Designing a nanobody against a Ruminococcus NusG family protein

The target is a transcription termination/antitermination NusG family protein from Ruminococcus, possibly a single domain of it.

Target sequence: MWYALRCSSGEAVDILQLSRRFITKGKIQDIFTFTFDRMKRYQGQWHIENALMFPNYIFLESKDEDINSDELKQCWDFVKAEDVPNTLFKVLPEEERFLRSLCDSSHHLKLSRGYICDGITHIDEGPLRGLECYIRKIDRHKRMARLEVPLHYVNNTMWAGLEIFYKS

Starting nanobody, numbered sequentially along the chain: QVQLVETGGGLVQAGGSLRLSCATSGFTFGLYTEGWYRQAPGKERELVASILAFGRLYYADSVKGRFTISRDNAKNTISLEMNSLKPDDTAVYYCNIESVNSIRDTNWGQGTQVTVSS

In silico complex, binder last:
């Protein structure tokens, strides 16, 4: 069972890492986030780095379906209690299934490759194949795409790696 | 693959100092926490100090002011400088690297023994 927590801008990774220090014997099995392959160029070469698929979100894996805000506050007393109460979302089974099919077992979204022909995006390789209709913006220079996916808690925005090798 | 090797453990008198080093290899730049844990006989493993992904440092209350964690990217090492050592600091010390992607993707070293005599 997954839950999504929306965090203040720039704080998600710190909250995730600090929260893990206080995972105890209880309902919370993992605190994690999703990453994607981000291509960056430096020293004359392209490199692949991990970047946040959902920059302001962390995810909690629980044994039980009934996590309440008090249990979460016990896990997060050391971080920022005021960020928790209004932003916790239960991840629906179909949303979890979508993310599990899209990402690998390490919650990572691999680079996709495709081309643009007459304004239409075609994905040949990678996990974005079949999701072309969700692509809202492609930054060819940064080899990134912004998608609006049917996840009710992330404001429908997801980042992914996409290399366009041809455009007509 | 990630590999971690601790060195620098040993026997030291109370009030003394030791510097632990952890050689890291096989991981890429990313979003991870680097840390030192310790486990005394008959006790659970506990966090001693960590470096978070964006550079924030964390120390357990029992070691604040006495221990310093650092990373040397040129040497790919994570270090723990331990000063004013007490017999209660006697434990096996482990370094670890933990990915934001899952706590199950945590990598541990083999450990190094620190013994502080009274």
């Amino acid at each position: 069972m997954w839950y999504a927590l929306r965090c203040s801008s720039g704080e998600a990774v710190d909250i995730l890492q600090l929260s893990r220090r206080f995972i105890t014997k209880g309902k919370i099995q993992d605190i994690f986030t999703f990453t994607f392959d981000r291509m960056k160029r430096y020293q004359g070469q392209w490199h692949i780095e991990n970047a946040l698929m959902f920059p302001n979100y962390i995810f909690l894996e629980s044994k039980d379906e009934d996590i309440n805000s008090d249990e979460l506050k016990q896990c997060w007393d050391f971080v920022k209690a005021e960020d928790v109460p209004n932003t916790l979302f239960k991840v629906l089974p179909e949303e979890e299934r979508f993310l599990r099919s899209l990402c690998d077992s390490s919650h990572h979204l691999k680079l996709s490759r495709g081309y643009i022909c007459d304004g239409i995006t075609h994905i040949d390789e990678g996990p974005l194949r079949g999701l072309e209709c969700y692509i809202r913006k492609i930054d060819r220079h940064k080899r990134m795409a912004r998608l609006e996916v049917p996840l009710h808690y992330v404001n429908n925005t997801m980042w992914a790696g996409l290399e366009i090798f041809y455009k007509s | 693959q990630v590999q971690l090797v601790e060195t620098g453990g040993g026997l030291v008198q109370a009030g003394g100092s030791l510097r632990l080093s952890c050689a890291t290899s096989g991981f890429t730049f990313g979003l991870y926490t680097e840390g030192w844990y310790r486990q005394a006989p008959g006790k659970e493993r506990e966090l001693v100090a960590s470096i978070l992904a964006f550079g924030r440092l964390y120390y357990a209350d029992s070691v604040k002011g006495r221990f310093t964690i650092s990373r040397d990217n040129a040497k790919n090492t994570i270090s723990l400088e331990m000063n004013s050592l007490k017999p209660d600091d006697t434990a096996v010390y482990y370094c670890n690297i933990e990915s934001v992607n899952s706590i199950r993707d945590t990598n541990w070293g083999q450990g190094t023994q620190v013994t502080v005599s009274s």

All structures and binding outcomes here come from computed predictions, not measurements.

What happens when the nanobody's serine 102, in CDR3, is changed to lysine? The change is predicted to be strongly deleterious. Ser102 hydrogen bonds to Asp30 on a target strand, whereas the lysine design has no reliable modelled placement. A positive charge might seem a good match for aspartate, but the long side chain probably does not fit here. The starting design remains the baseline.

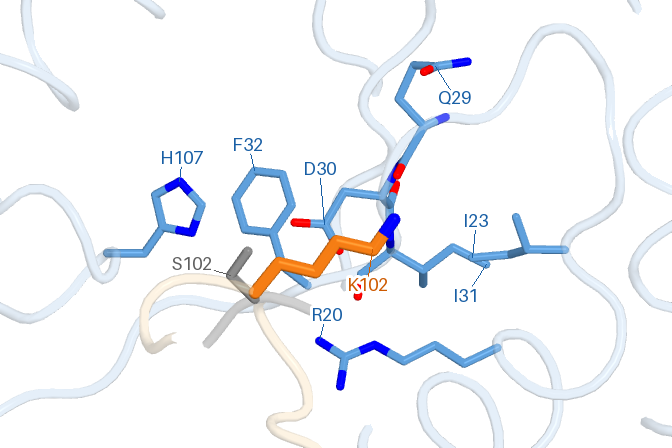
Serine 102 to lysine, overlaid on the baseline pose near target Arg20, Asp30 and Phe32, with the old side chain gray, the new one orange and target residues blue. These views use one predicted model apiece and draw its polar contacts as dashes; only those that persist from model to model count as bonds in the text.

How does the design fare with aspartate 105 to arginine, also in CDR3? This is predicted to be neutral, so the baseline stands. Asp105 hydrogen bonds to Ser106 in a target loop, and arginine rests against that serine instead. Since the charge can be reversed, this position seems undemanding.

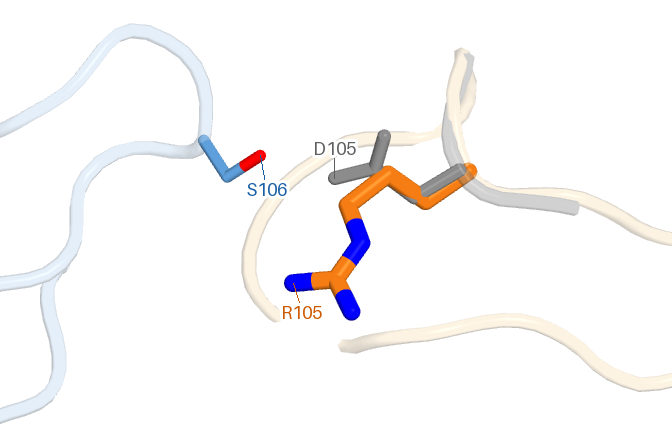
Aspartate 105 to arginine, beside target Ser106.

What does glutamate 98 to glutamine do in CDR3? It is predicted to strengthen binding and becomes the baseline. Glu98 forms salt bridges with Arg20 and Arg21 on a target helix, while Gln98 hydrogen bonds to Arg20. Elsewhere, the nanobody's Leu31 gains packing on target Ala51 and its Tyr58 on target Leu18, while its Asp105 loses the bond to Ser106. A neutral amide may cost less to strip of water than a carboxylate, or the new packing may account for the gain.

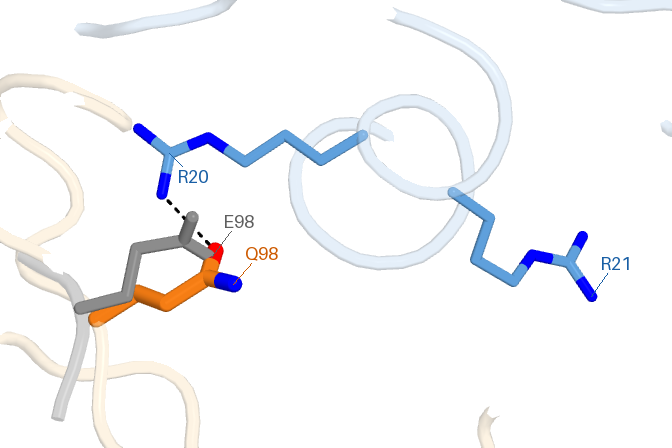
Glutamate 98 to glutamine, with target Arg20 and Arg21.

With Gln98 in place, what comes of serine 102 to asparagine? The change is predicted to weaken binding greatly and is dropped. Asn102 gives up the hydrogen bond to target Asp30, bonding instead to the backbone of target Ser105 and packing on Ser106. The nanobody also loses the salt bridge from Arg104 to Asp30 and the packing of Leu31 on Ala51. The new contacts appear to be a poor substitute for a hold on Asp30.

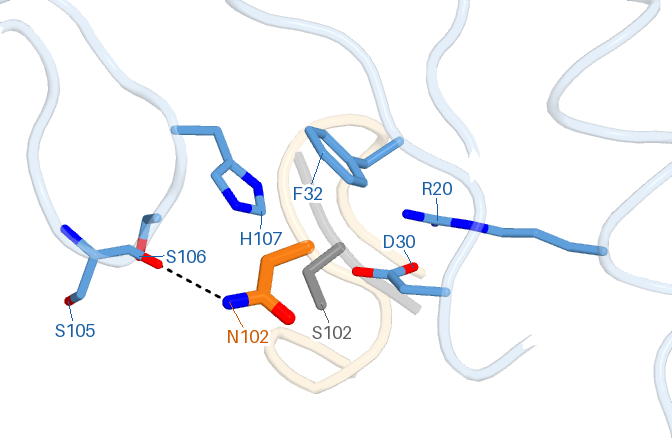
Serine 102 to asparagine, with target Asp30, Ser105 and Ser106.

What is the effect of valine 100 to isoleucine in CDR3? It is predicted to be neutral, and valine stays. Val100 packs on target Val13 and Thr33, and its backbone hydrogen bonds to Arg20 and to the backbone of Thr33. Isoleucine keeps all this and also reaches target Gln17 and Thr35. The nanobody's Asp105 regains its bond to Ser106, but its Leu31 comes away from target Ala51 and Leu52, so gains and losses may cancel.

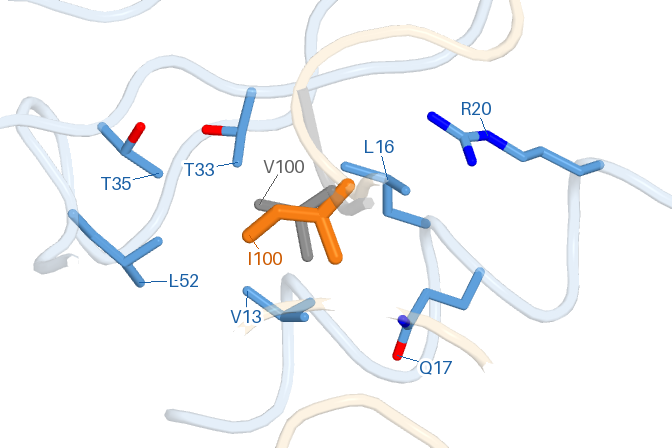
Valine 100 to isoleucine, among target Val13, Gln17, Arg20, Thr33 and Thr35.

And valine 100 to tryptophan? This is predicted to be highly deleterious, and the baseline is kept. Valine's packing and backbone bonds give way to a complex that cannot be modelled with confidence. The site takes isoleucine's extra carbon, but a bulky indole probably holds the loop too far out for its backbone to meet the target.

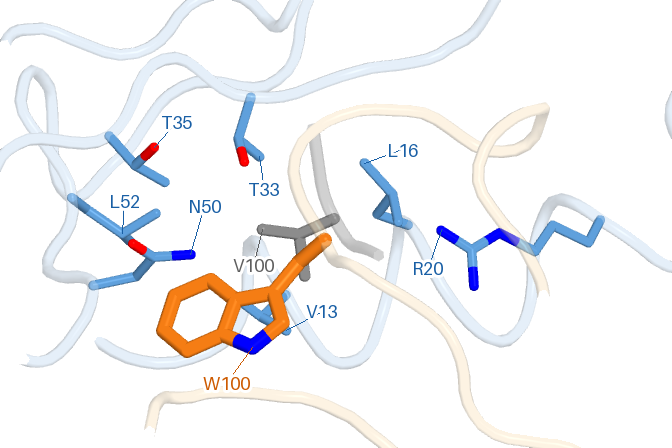
Valine 100 to tryptophan, near target Val13, Leu16, Arg20 and Thr33.

In CDR2, what follows from arginine 56 to serine? The change is predicted to be neutral and is not carried forward. Arg56 makes a salt bridge with Asp14 on the target helix and a hydrogen bond to the backbone of target Gly10, while serine only grazes Asp14. The arginine's contacts seem to add little overall, as is common for charge pairs that compete with water.

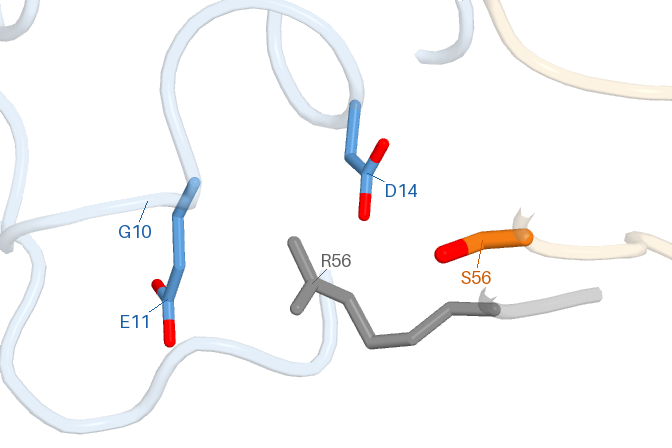
Arginine 56 to serine, with target Gly10, Glu11 and Asp14.

What about arginine 56 to tyrosine? This is predicted to weaken binding, so arginine remains. Tyrosine loses the links to target Gly10 and Asp14 and finds no lasting partner. Serine loses those bonds without penalty, so their absence cannot be the whole explanation. A rigid ring may simply sit awkwardly here.

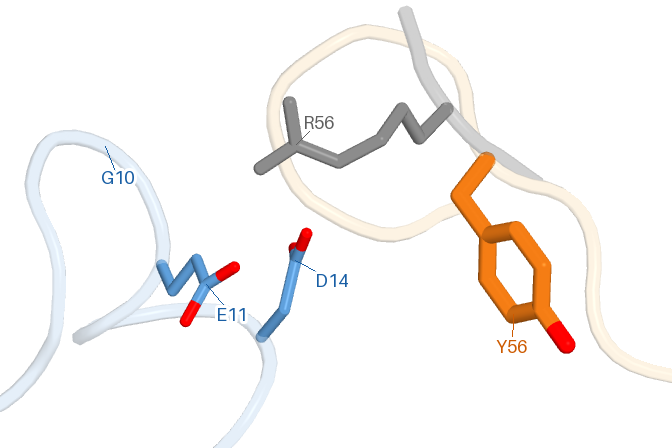
Arginine 56 to tyrosine, with target Gly10, Glu11 and Asp14.

How does serine 102 to threonine compare with the baseline? It is predicted to be beneficial and joins Gln98 in a new baseline. Both side chains hydrogen bond to target Asp30, so the contacts do not explain the gain. Threonine's added methyl group may steady the loop or fill a little space while leaving the hydroxyl available.

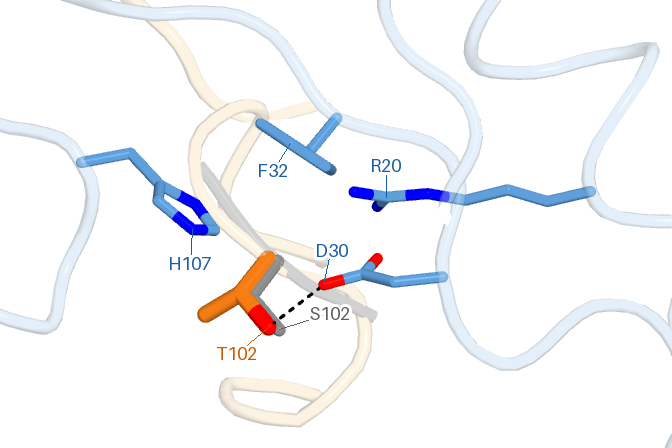
Serine 102 to threonine, with target Arg20, Asp30, Phe32 and His107.

What happens in CDR1 with leucine 31 to asparagine? The change is predicted to be deleterious, and leucine is retained. Leu31 lies against target Asn50, Ala51 and Leu52, but asparagine reaches only Asn50. New packing between the nanobody's Ala53 and target Val13 does not make up the difference. A polar amide is probably a poor cover for this partly hydrophobic patch.

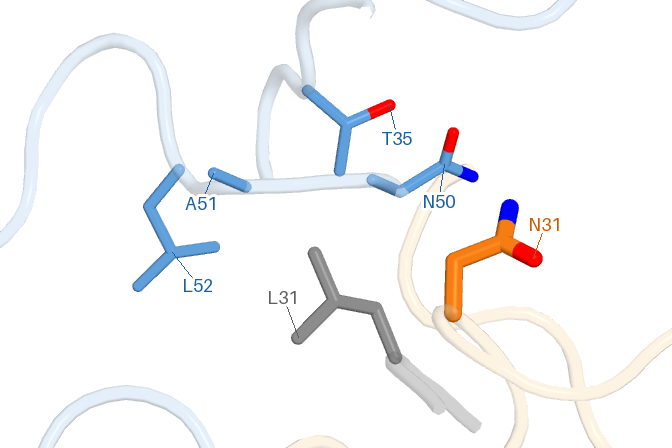
Leucine 31 to asparagine, with target Asn50, Ala51 and Leu52.

What does threonine 102 to valine do? It is predicted to weaken binding sharply, leaving the baseline as it is. Thr102 hydrogen bonds to target Asp30, and with valine no dependable arrangement of the complex emerges. Valine has nearly threonine's shape, with a methyl in place of the hydroxyl, so the comparison points to that hydroxyl as the feature that matters.

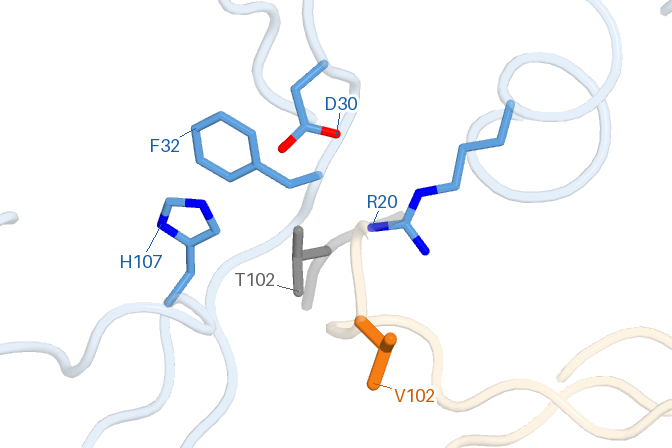
Threonine 102 to valine, with target Arg20, Asp30, Phe32 and His107.

How does the nanobody respond to threonine 33 to lysine, in its CDR1? The change is predicted to be neutral and is set aside. Both residues pack on Gln17 of the target helix. The nanobody's Ile103 gains contact with target Ile23, while its Leu31 loses contact with Asn50. There seems to be room for a long, flexible side chain, but no reward for it.

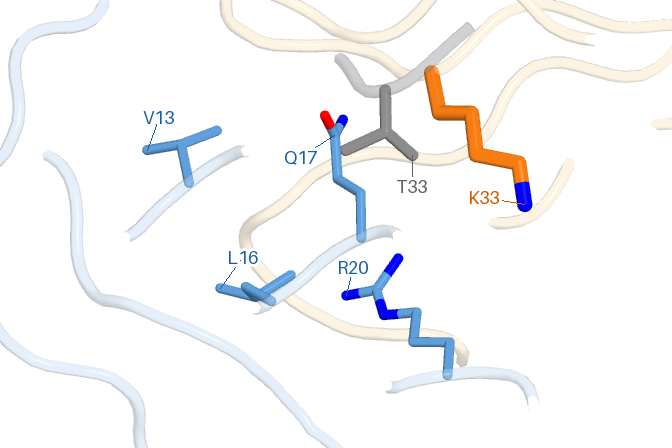
Threonine 33 to lysine, near target Val13, Leu16, Gln17 and Arg20.

What results from valine 100 to glycine? This is predicted to be severely deleterious, so valine stays. In the baseline, Val100 packs on target Thr33 and pairs with it backbone to backbone, whereas the glycine design's position on the target is uncertain. Glycine could in principle make the same backbone bond, which suggests that a branched side chain is needed to fill the site and restrain the loop.

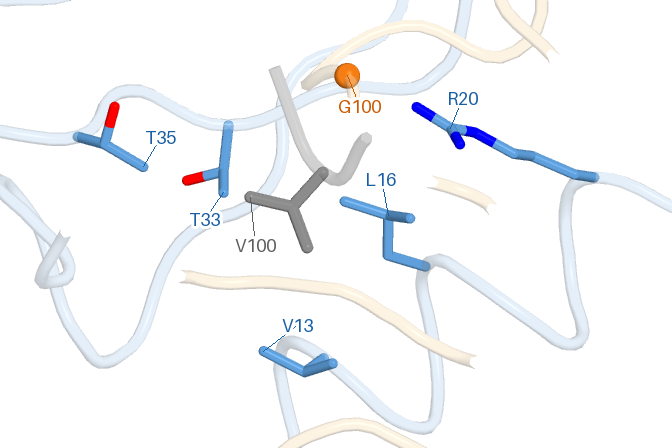
Valine 100 to glycine, overlaid on the baseline pose near target Val13, Arg20 and Thr33.

What is the outcome of changing the nanobody's threonine 33 to serine? It is predicted to strengthen binding, and Ser33 enters the baseline. Threonine packs on target Gln17, while serine only brushes it, so no added contact accounts for the improvement. The smaller residue may let its neighbours settle against the helix, although the tolerance of lysine argues against a simple size limit.

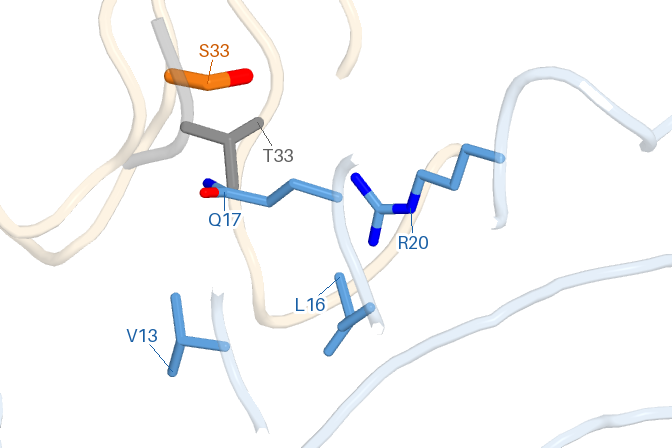
Threonine 33 to serine, near target Val13, Leu16, Gln17 and Arg20.

From there, what does serine 33 to aspartate bring? The change is predicted to be strongly deleterious and is discarded. Asp33 packs on target Gln17 more than serine does and forms a salt bridge with Arg21, but the nanobody's Tyr58 loses its hydrogen bond to that arginine. The carboxylate may draw Arg21 away from Tyr58 and be costly to bury. As at position 98, an acid facing the helix arginines is predicted to do worse than a neutral residue.

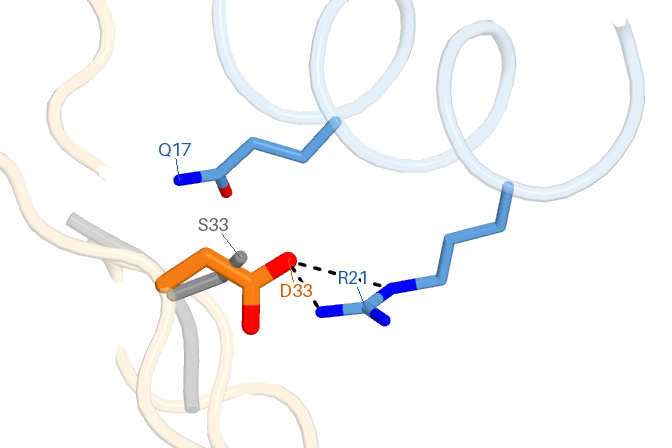
Serine 33 to aspartate, with target Gln17 and Arg21.

What happens with asparagine 101 to glycine in CDR3? This is predicted to be neutral, and asparagine is kept. The Asn101 side chain packs on and hydrogen bonds to target Thr35, and also bonds to the backbone of Ser106 and His107. Glycine retains only the bond from its own backbone to His107. The contacts do not explain why so much can go, though glycine may adopt the loop's shape more easily.

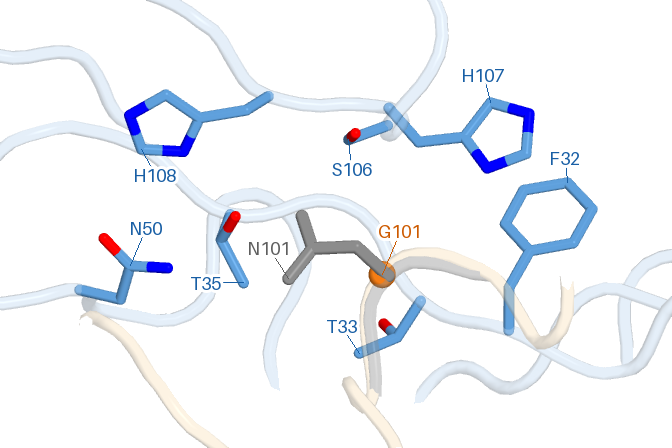
Asparagine 101 to glycine, with target Thr35, Ser106 and His107.

The best design overall carries glutamate 98 to glutamine, serine 102 to threonine and threonine 33 to serine. It is predicted to bind far more strongly than the starting nanobody, and its interface is modelled with confidence.

Final nanobody: QVQLVETGGGLVQAGGSLRLSCATSGFTFGLYSEGWYRQAPGKERELVASILAFGRLYYADSVKGRFTISRDNAKNTISLEMNSLKPDDTAVYYCNIQSVNTIRDTNWGQGTQVTVSS

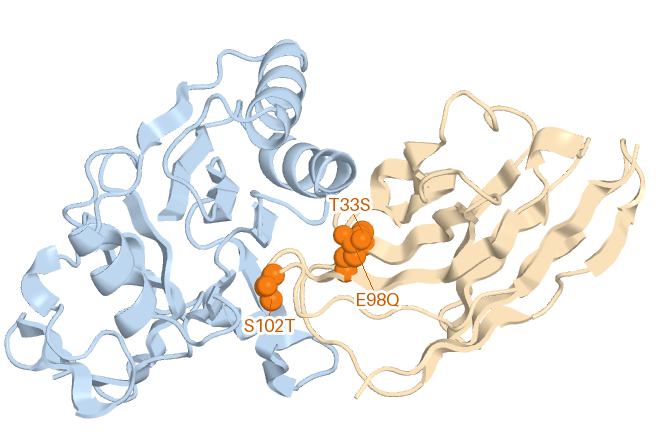
The whole final complex, with the target pale blue, the nanobody pale orange and the side chains that differ from the start as orange spheres.

Against this target, the predictions favor a closely fitted CDR3. Nanobody position 102 needs a small hydroxyl side chain to meet target Asp30, with threonine preferred to serine. Position 100 needs a medium, branched hydrophobic residue, valine or isoleucine, with its backbone paired to target Thr33. Along the target helix, neutral polar residues do best: glutamine at 98 beside Arg20 and serine at 33 beside Gln17. Leucine at 31 suits the patch around target Leu52.

The final model also has the nanobody's Leu47, Leu52, Phe54 and Tyr58 against the helix, Ile103 on target Arg20 and Asp30, and Arg104 paired with target Asp30 and Glu61, but these positions are untested. Positions 101 and 105 tolerate the changes tried, and 56 accepts serine.

The predictions disfavor lysine, asparagine or valine at 102, tryptophan or glycine at 100, asparagine at 31 and tyrosine at 56. They also disfavor acids at 33 and 98, even though these form salt bridges with the target's arginines.